The starting design is a 120-residue nanobody that lies along a strand of Arabidopsis thaliana PLASTID MOVEMENT IMPAIRED 1 (PMI1), pairing with it backbone to backbone. All structures, and all judgments that binding rises, falls or holds, are computed rather than measured.

Target sequence: LVRIGMQKLSCLLSVEVVAAQNLPASMNGLRLGVCVRKKETKDGAVQTMPCRVSQGSADFEETLFIKCHVYYSPANGKGSPAKFEARPFLFYLFAVDAKELEFGRHVVDLSELIQESVEKMNYEGARVRQWDMNWGLSGKAKGGELALKLGFQI

Starting binder: EVQLVESGGGLVQPGGSLRLSCAASGFTFSSEYWIGWVRRAPGKGEELVARISGSGDSTSYADSVKGRFTISADISKNTAYLQMNSLRVEDTAVYYCARDSEGLYDFDYWGQGTLVTVSS

Backbone model:
Amino acid sequence: LVRIGMQKLSCLLSVEVVAAQNLPASMNGLRLGVCVRKKETKDGAVQTMPCRVSQGSADFEETLFIKCHVYYSPANGKGSPAKFEARPFLFYLFAVDAKELEFGRHVVDLSELIQESVEKMNYEGARVRQWDMNWGLSGKAKGGELALKLGFQI
Amino acid sequence: EVQLVESGGGLVQPGGSLRLSCAASGFTFSSEYWIGWVRRAPGKGEELVARISGSGDSTSYADSVKGRFTISADISKNTAYLQMNSLRVEDTAVYYCARDSEGLYDFDYWGQGTLVTVSS
């Protein structure tokens, strides 16, 4: 096995795509989508239904769920904490009818979200399983923002 | 020939549950094809409710149904399901099963629809 000594954690990544907002007037009428894929492979890309920009907003209101695995080395009795292998996901807004336009790319490493959730539980007794993201857009969409809520289940 | 056959619609009270089925023939569920449920309420346009990849690894839901509806697939039976819980009057619609080529929202084949009525 490529991951000798590691354990496999089955996860369900949730991506609630709320809206792209505060978009320049020049973008009104464009059909936008949000794509999520594993950064390490091009397989398994998932995208939202296209939403047309109206009055500077594309209101997706759609949640994507993606099965994935995260490998980790368990904590041991010598004080070594659990270590999670990187699991980066790539996120980007795209225009369905003008794919040459780029609005910025964002990477979220699921292993870091899991690590943060574990740490919050250990130090605060609280479980954090949702992250509200408000990402600034670039290119033709500069000044706009993409609103998402990320989560995971085990 | 590709066919999609829906079943499971009916009359139900608010708060109730229904399970819709979509039996597919003429193609095999795979990562190339997604199955979606689209609904049409009286006087309204189409709303995509839920999608599942043919492999079953990825799903999406409209936020209006997230947490209440669950899409699933049984690859061995070439059938997709929509479990609808905590039904509301606004869920009243004709529900269509449709095939989405490559998950790109390109619905090329549709079933005939099954009516779901949520009424007290």
């Amino acid at each position: 096995l490529v991951r000798i000594g590691m354990q496999k954690l089955s996860c369900l990544l949730s991506v609630e795509v709320v809206a792209a907002q505060n978009l320049p007037a020049s973008m009104n009428g464009l059909r936008l989508g949000v794509c999520v894929r594993k950064k390490e492979t091009k397989d398994g890309a998932v995208q939202t239904m296209p939403c047309r920009v109206s009055q500077g907003s594309a209101d997706f209101e759609e949640t994507l769920f993606i099965k994935c695995h995260v490998y980790y080395s368990p904590a041991n009795g010598k004080g070594s904490p659990a270590k999670f292998e990187a699991r980066p996901f790539l996120f980007y807004l795209f225009a369905v009818d003008a794919k040459e336009l780029e609005f910025g790319r964002h990477v979220v490493d699921l292993s870091e979200l899991i690590q943060e959730s574990v740490e919050k539980m250990n130090y605060e007794g609280a479980r954090v399983r949702q992250w509200d993201m408000n990402w600034g857009l670039s290119g033709k969409a500069k000044g706009g923002e993409l609103a998402l809520k990320l989560g995971f289940q085990i | 020939e590709v066919q999609l056959v829906e079943s499971g619609g009916g009359l139900v009270q608010p708060g109730g549950s229904l399970r819709l089925s979509c039996a597919a023939s003429g193609f095999t569920f795979s990562s190339e094809y997604w199955i979606g449920w689209v609904r049409r309420a009286p006087g309204k346009g189409e709303e995509l409710v839920a999608r599942i990849s043919g492999s079953g690894d990825s799903t999406s839901y409209a936020d209006s149904v997230k947490g209440r509806f669950t899409i699933s697939a049984d690859i061995s039976k070439n059938t997709a399901y929509l479990q609808m819980n905590s039904l509301r009057v606004e869920d009243t619609a004709v529900y269509y099963c449709a095939r989405d080529s490559e998950g790109l929202y390109d619905f090329d084949y549709w079933g005939q629809g099954t009516l779901v009525t949520v009424s007290s």

Numbering is sequential along each chain, not by an antibody scheme, and residues are the binder's unless marked as the target's. D57 and T59 in CDR2 and framework Y61 make backbone hydrogen bonds with target K67, F65 and T63. Framework D63 and K66 lie near target E16, while W34 and L48 rest against target V46 and M49. From CDR3, Y105 covers target Q47 through P50.

The binder bearing R51F, G56Y and L104M is predicted to engage the target far less tightly than the starting design, our initial incumbent. R51 in CDR2 donates a hydrogen bond to the backbone of target Q47, which phenylalanine cannot do, while G56 and L104 only graze the target. The mutant has no reliable placement, so the fault cannot be localized.

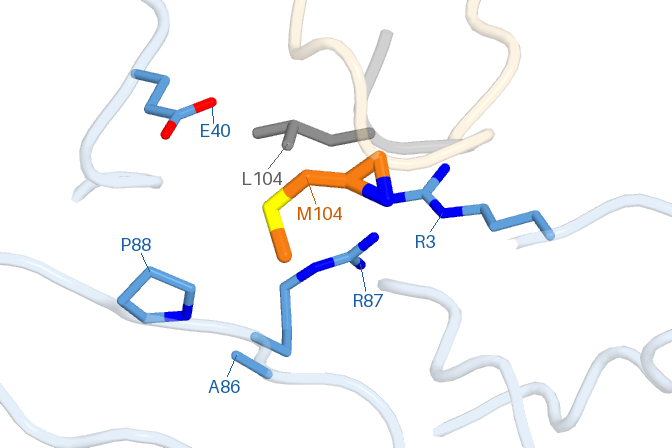
L104M is shown near target R3, E40 and R87, with the old binder overlaid on the new pose, the old side chain gray, the new orange and target residues blue. Each close-up shows one of several predicted models, with close polar atoms joined by dashes; some don't hold up in repeat predictions, and the text doesn't count them.

The E102P, G103E, D106S mutant is expected to bind far more strongly, and becomes the incumbent. Of these CDR3 residues, only P102 now brushes the target, at Q47. Elsewhere, R51 gains a salt bridge to target E62 and contact with target M49, and L48 reaches target E62, although Y105 releases target T48 and M49. Proline may stiffen the loop favorably, but its share is not isolated.

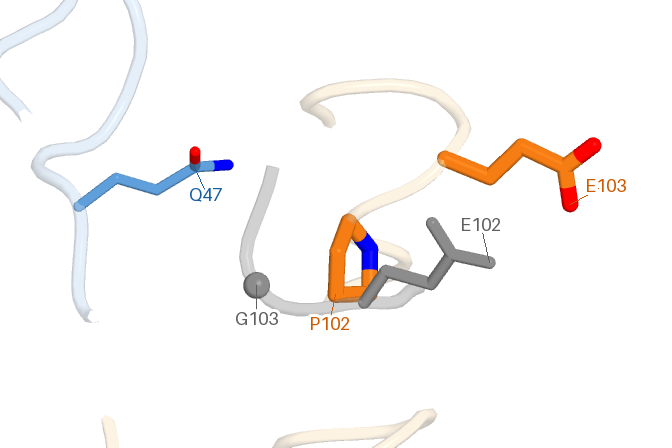
E102P and G103E appear beside target Q47, with the old binder overlaid on the new pose.

Once S101Y and P102G are introduced, the modelled interaction weakens greatly. Y101 finds no steady partner, and G102 loses proline's light touch on target Q47. L48 also leaves target E62, and Y105 leaves target F94 and K99 while regaining target M49. Added bulk or glycine's flexibility may unsettle the loop.

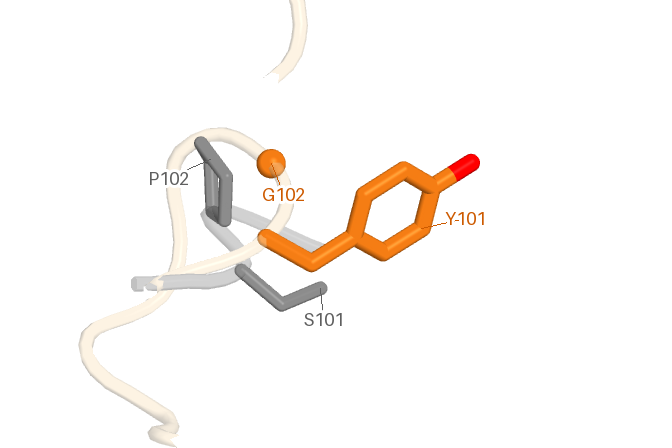
P102G and S101Y are shown with the old binder overlaid on the new pose.

Relative to the incumbent, R51W, S58Y and F107Y are predicted to strongly disfavor complex formation. Beforehand, R51 bonds to target Q47 and E62, F107 leans on target M49, and S58 makes only glancing contact. No dependable pose emerges afterward. Both mutants with an aromatic at 51 behave this way, suggesting a need for arginine's polar bonds, though each carries other mutations.

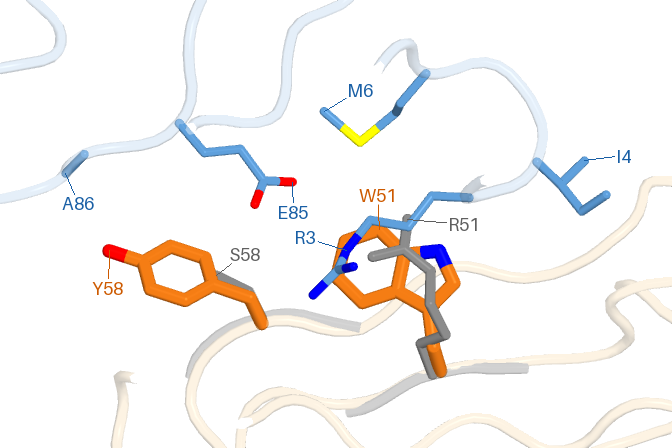
R51W and S58Y appear near target R3, I4, M6 and E85, with the old binder overlaid on the new pose.

The set E32R, S58Y and D63N slightly outperforms the incumbent in predicted binding and replaces it. Where serine hardly reached, Y58 lies against target G44, V46 and I66 and hydrogen-bonds to that glycine's backbone. N63 replaces a negative charge near target E16 with an amide that hydrogen-bonds to it. Either could help; position 32, in CDR1, has no lasting contact before or after.

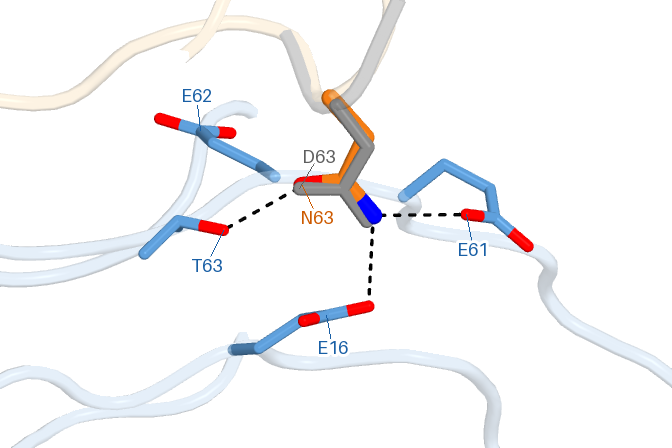
D63N is shown with target E16, E61, E62 and T63.

With K66A and S106D, computed affinity falls below the incumbent's. Alanine gives up lysine's salt bridge to target E16, hydrogen bond to target T63 and contact with target F65. Neither residue at 106 holds the target. It is tempting to blame the lost bonds, but this pair cannot separate the two mutations.

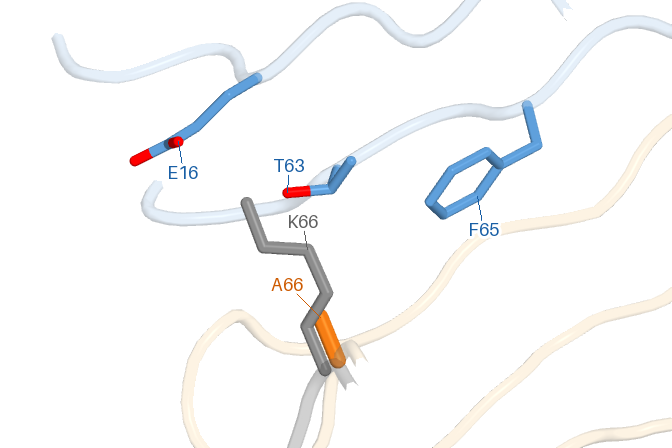
K66A is shown with target E16, T63 and F65.

The binder bearing K66A and L104Y is predicted to engage the target about as tightly as the incumbent, which stays. The same lysine contacts vanish, Y104 finds no partner, and Y58 adds contact with target A45. The salt bridge therefore looks dispensable, shifting suspicion for the preceding loss toward S106D.

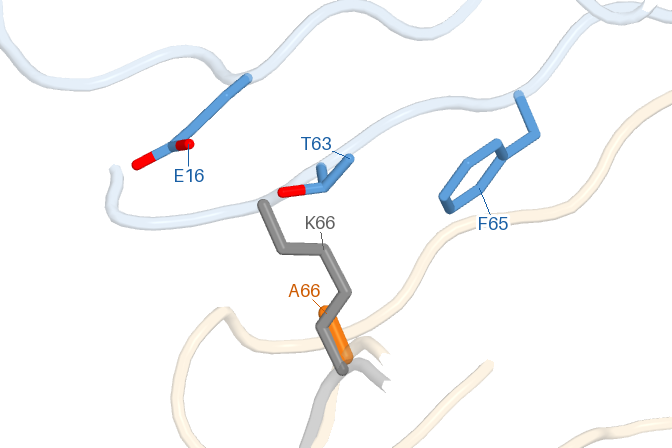
K66A appears opposite target E16, T63 and F65.

The R32E, K66A mutant is expected to bind slightly more strongly, and both mutations are carried forward. Again A66 merely skims target T63, and Y58 gains target A45. Position 32 makes no steady contact with either charge, so the contacts do not explain the edge over the previous mutant.

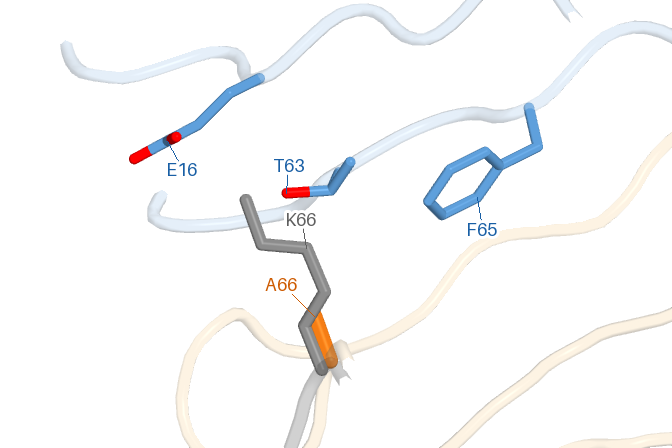
K66A is drawn beside target E16, T63 and F65.

Once D57E and A66K are introduced, the modelled interaction weakens. The longer E57 keeps its backbone bond to target K67 and forms a salt bridge with target K38, while K66 recovers its bridge to target E16. However, residue 57 no longer nestles against target K67, nor Y58 against target A45. Exposed ion pairs must shed water to form, and may not repay the lost packing.

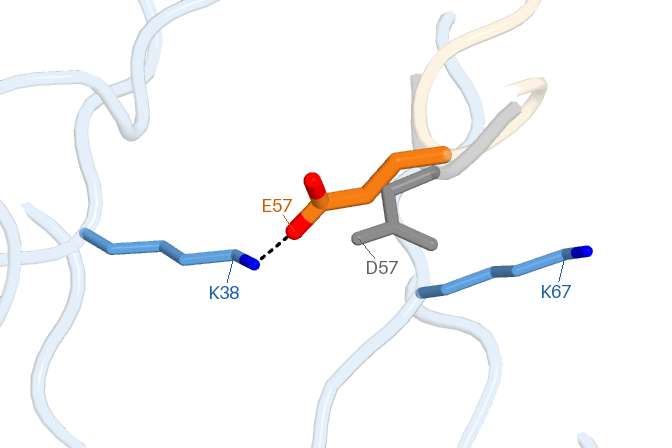
D57E is shown with target K38 and K67.

Relative to the incumbent, E32R, E103S and L104E leave predicted complex formation essentially unaffected and are not kept. None of these positions holds the target before or after, which may be why their charges can change so freely.

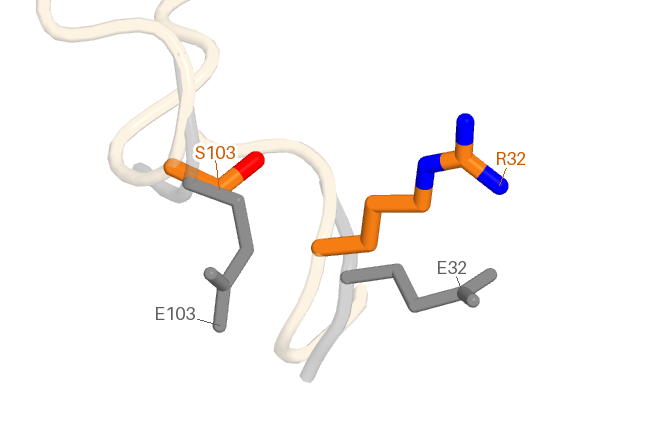
E103S and E32R are shown with no target residue close enough to draw.

The pair D100Y and E103S outperforms the incumbent in predicted binding and takes its place. D100 has no stable contact, whereas Y100 settles against target M49, joining L48, R51 and F107. Aromatic rings suit methionine's polarizable, nonpolar side chain. S103 has no partner and has just appeared in a neutral mutant, so Y100 is the likelier contributor.

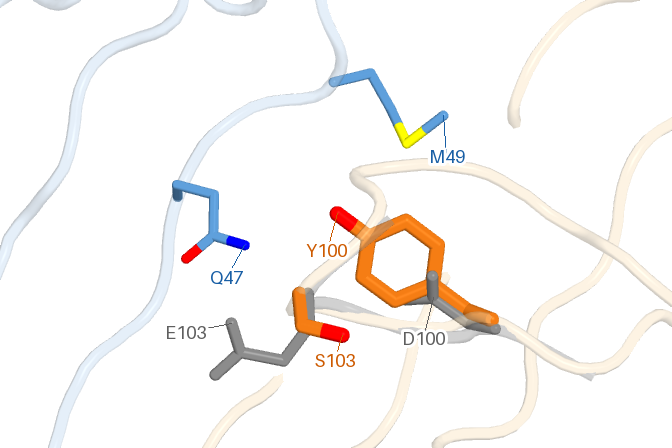
D100Y and E103S are shown with target Q47 and M49.

With F29V, E32N and L104E, computed affinity is roughly retained, and the incumbent stands. The mutations shrink a hydrophobic residue and remove a charge in CDR1, and add a charge in CDR3, all without making or breaking a steady target contact.

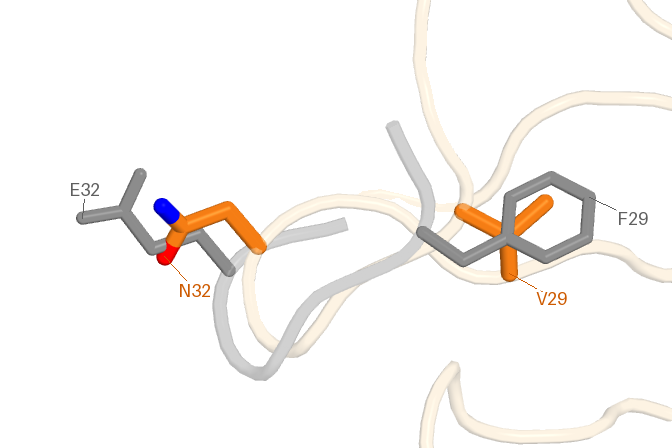
F29V and E32N are shown with no target residue in range.

The binder bearing F29I, E32N and L104E is predicted to engage the target about as tightly as the incumbent, and is set aside. Isoleucine is one carbon larger than the valine just tried, but all three positions remain outside the interface.

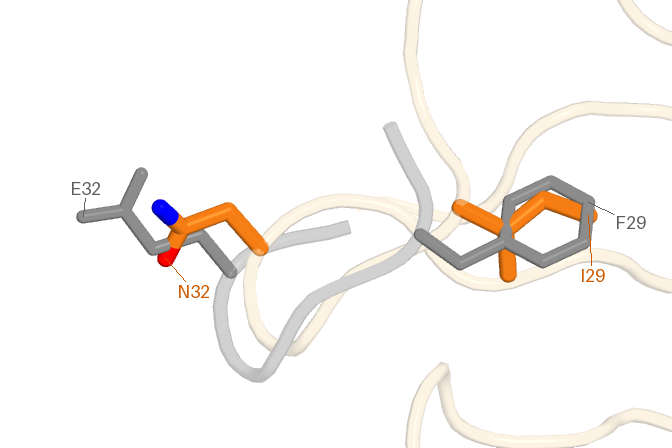
F29I and E32N appear without nearby target residues.

The G56A mutant is expected to bind on par with the incumbent, so glycine stays. Both residues only brush target K67. This spot in CDR2 apparently accommodates a methyl group without profiting from it.

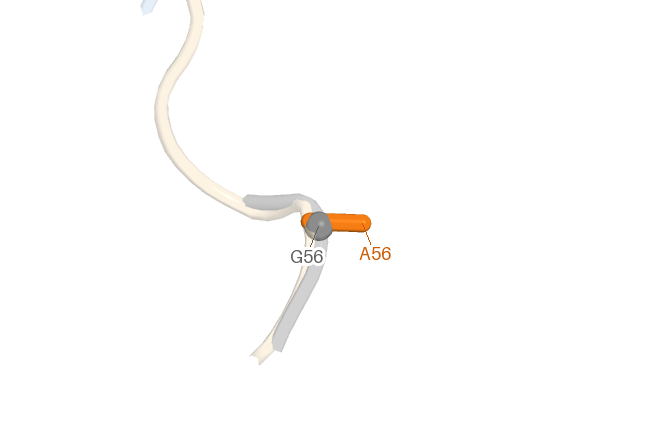
G56A is shown with no target residue near enough to draw.

Once E32R, Y100D and S103T are introduced, the modelled interaction weakens. Aspartate at 100 forfeits the ring's contact with target M49, while positions 32 and 103 stay unengaged. This mirrors the earlier gain and supports the inference that Y100 matters.

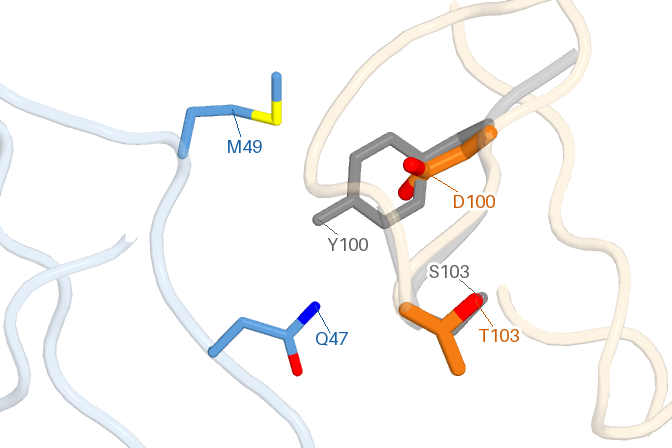
Y100D and S103T are shown with target Q47 and M49.

Relative to the incumbent, E32R, S103Y and L104E leave predicted complex formation about the same and are not adopted. Neither the old nor the new residues contact the target steadily. Here positions 32 and 103 change without net cost while Y100 remains, again pointing to Y100D as the source of the preceding loss.

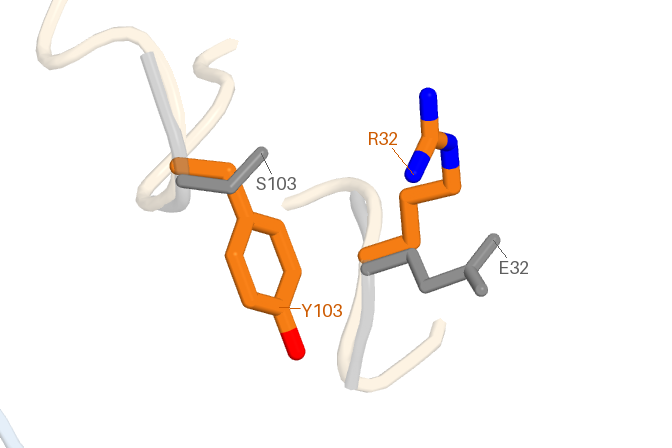
S103Y and E32R appear with no target residue in range.

The best design overall carries S58Y, D63N, K66A, D100Y, E102P, G103S and D106S. Its interface is modelled with confidence, and it is predicted to bind far better than the start.

Final binder: EVQLVESGGGLVQPGGSLRLSCAASGFTFSSEYWIGWVRRAPGKGEELVARISGSGDYTSYANSVAGRFTISADISKNTAYLQMNSLRVEDTAVYYCARYSPSLYSFDYWGQGTLVTVSS

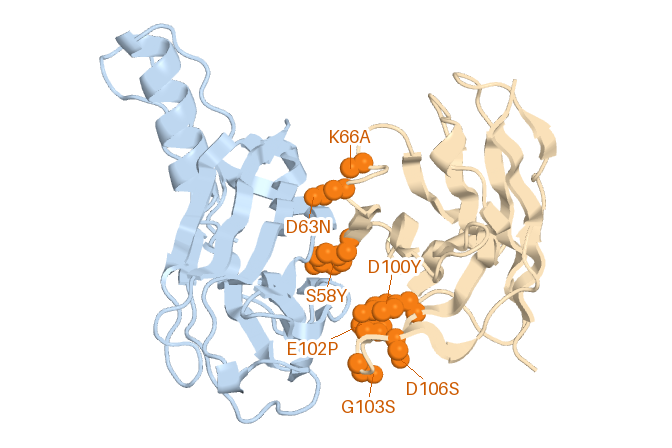
The whole final complex is shown with the target pale blue, the binder pale orange and side chains that differ from the start as orange spheres.

Against this target, the predictions favor a binder that pairs its backbone at 57, 59, 61 and 63 with target K67, F65, T63 and E61. Beside this ladder they favor polar partners for the target's acids: arginine at 51 and serine at 60 for target E62, and probably a neutral amide at 63 for target E16. Broad nonpolar side chains supply the rest. W34 and Y58 cover target V46; L48, Y100 and F107 surround target M49; and Y105 meets target P50, F94, V96 and K99. Proline at 102, whose backbone now bonds to target Q47, may hold CDR3 in shape.

The predictions discourage aromatics at 51, tyrosine at 101 with glycine at 102, aspartate at 100 and perhaps 106, and glutamate at 57 with lysine at 66, though each warning rests on combined mutations. Positions 29, 32, 103 and 104 appear tolerant, and alanine suffices at 66. Extra salt bridges at the rim bring no evident predicted gain, whereas closer packing around target V46 and M49 accompanies the better designs.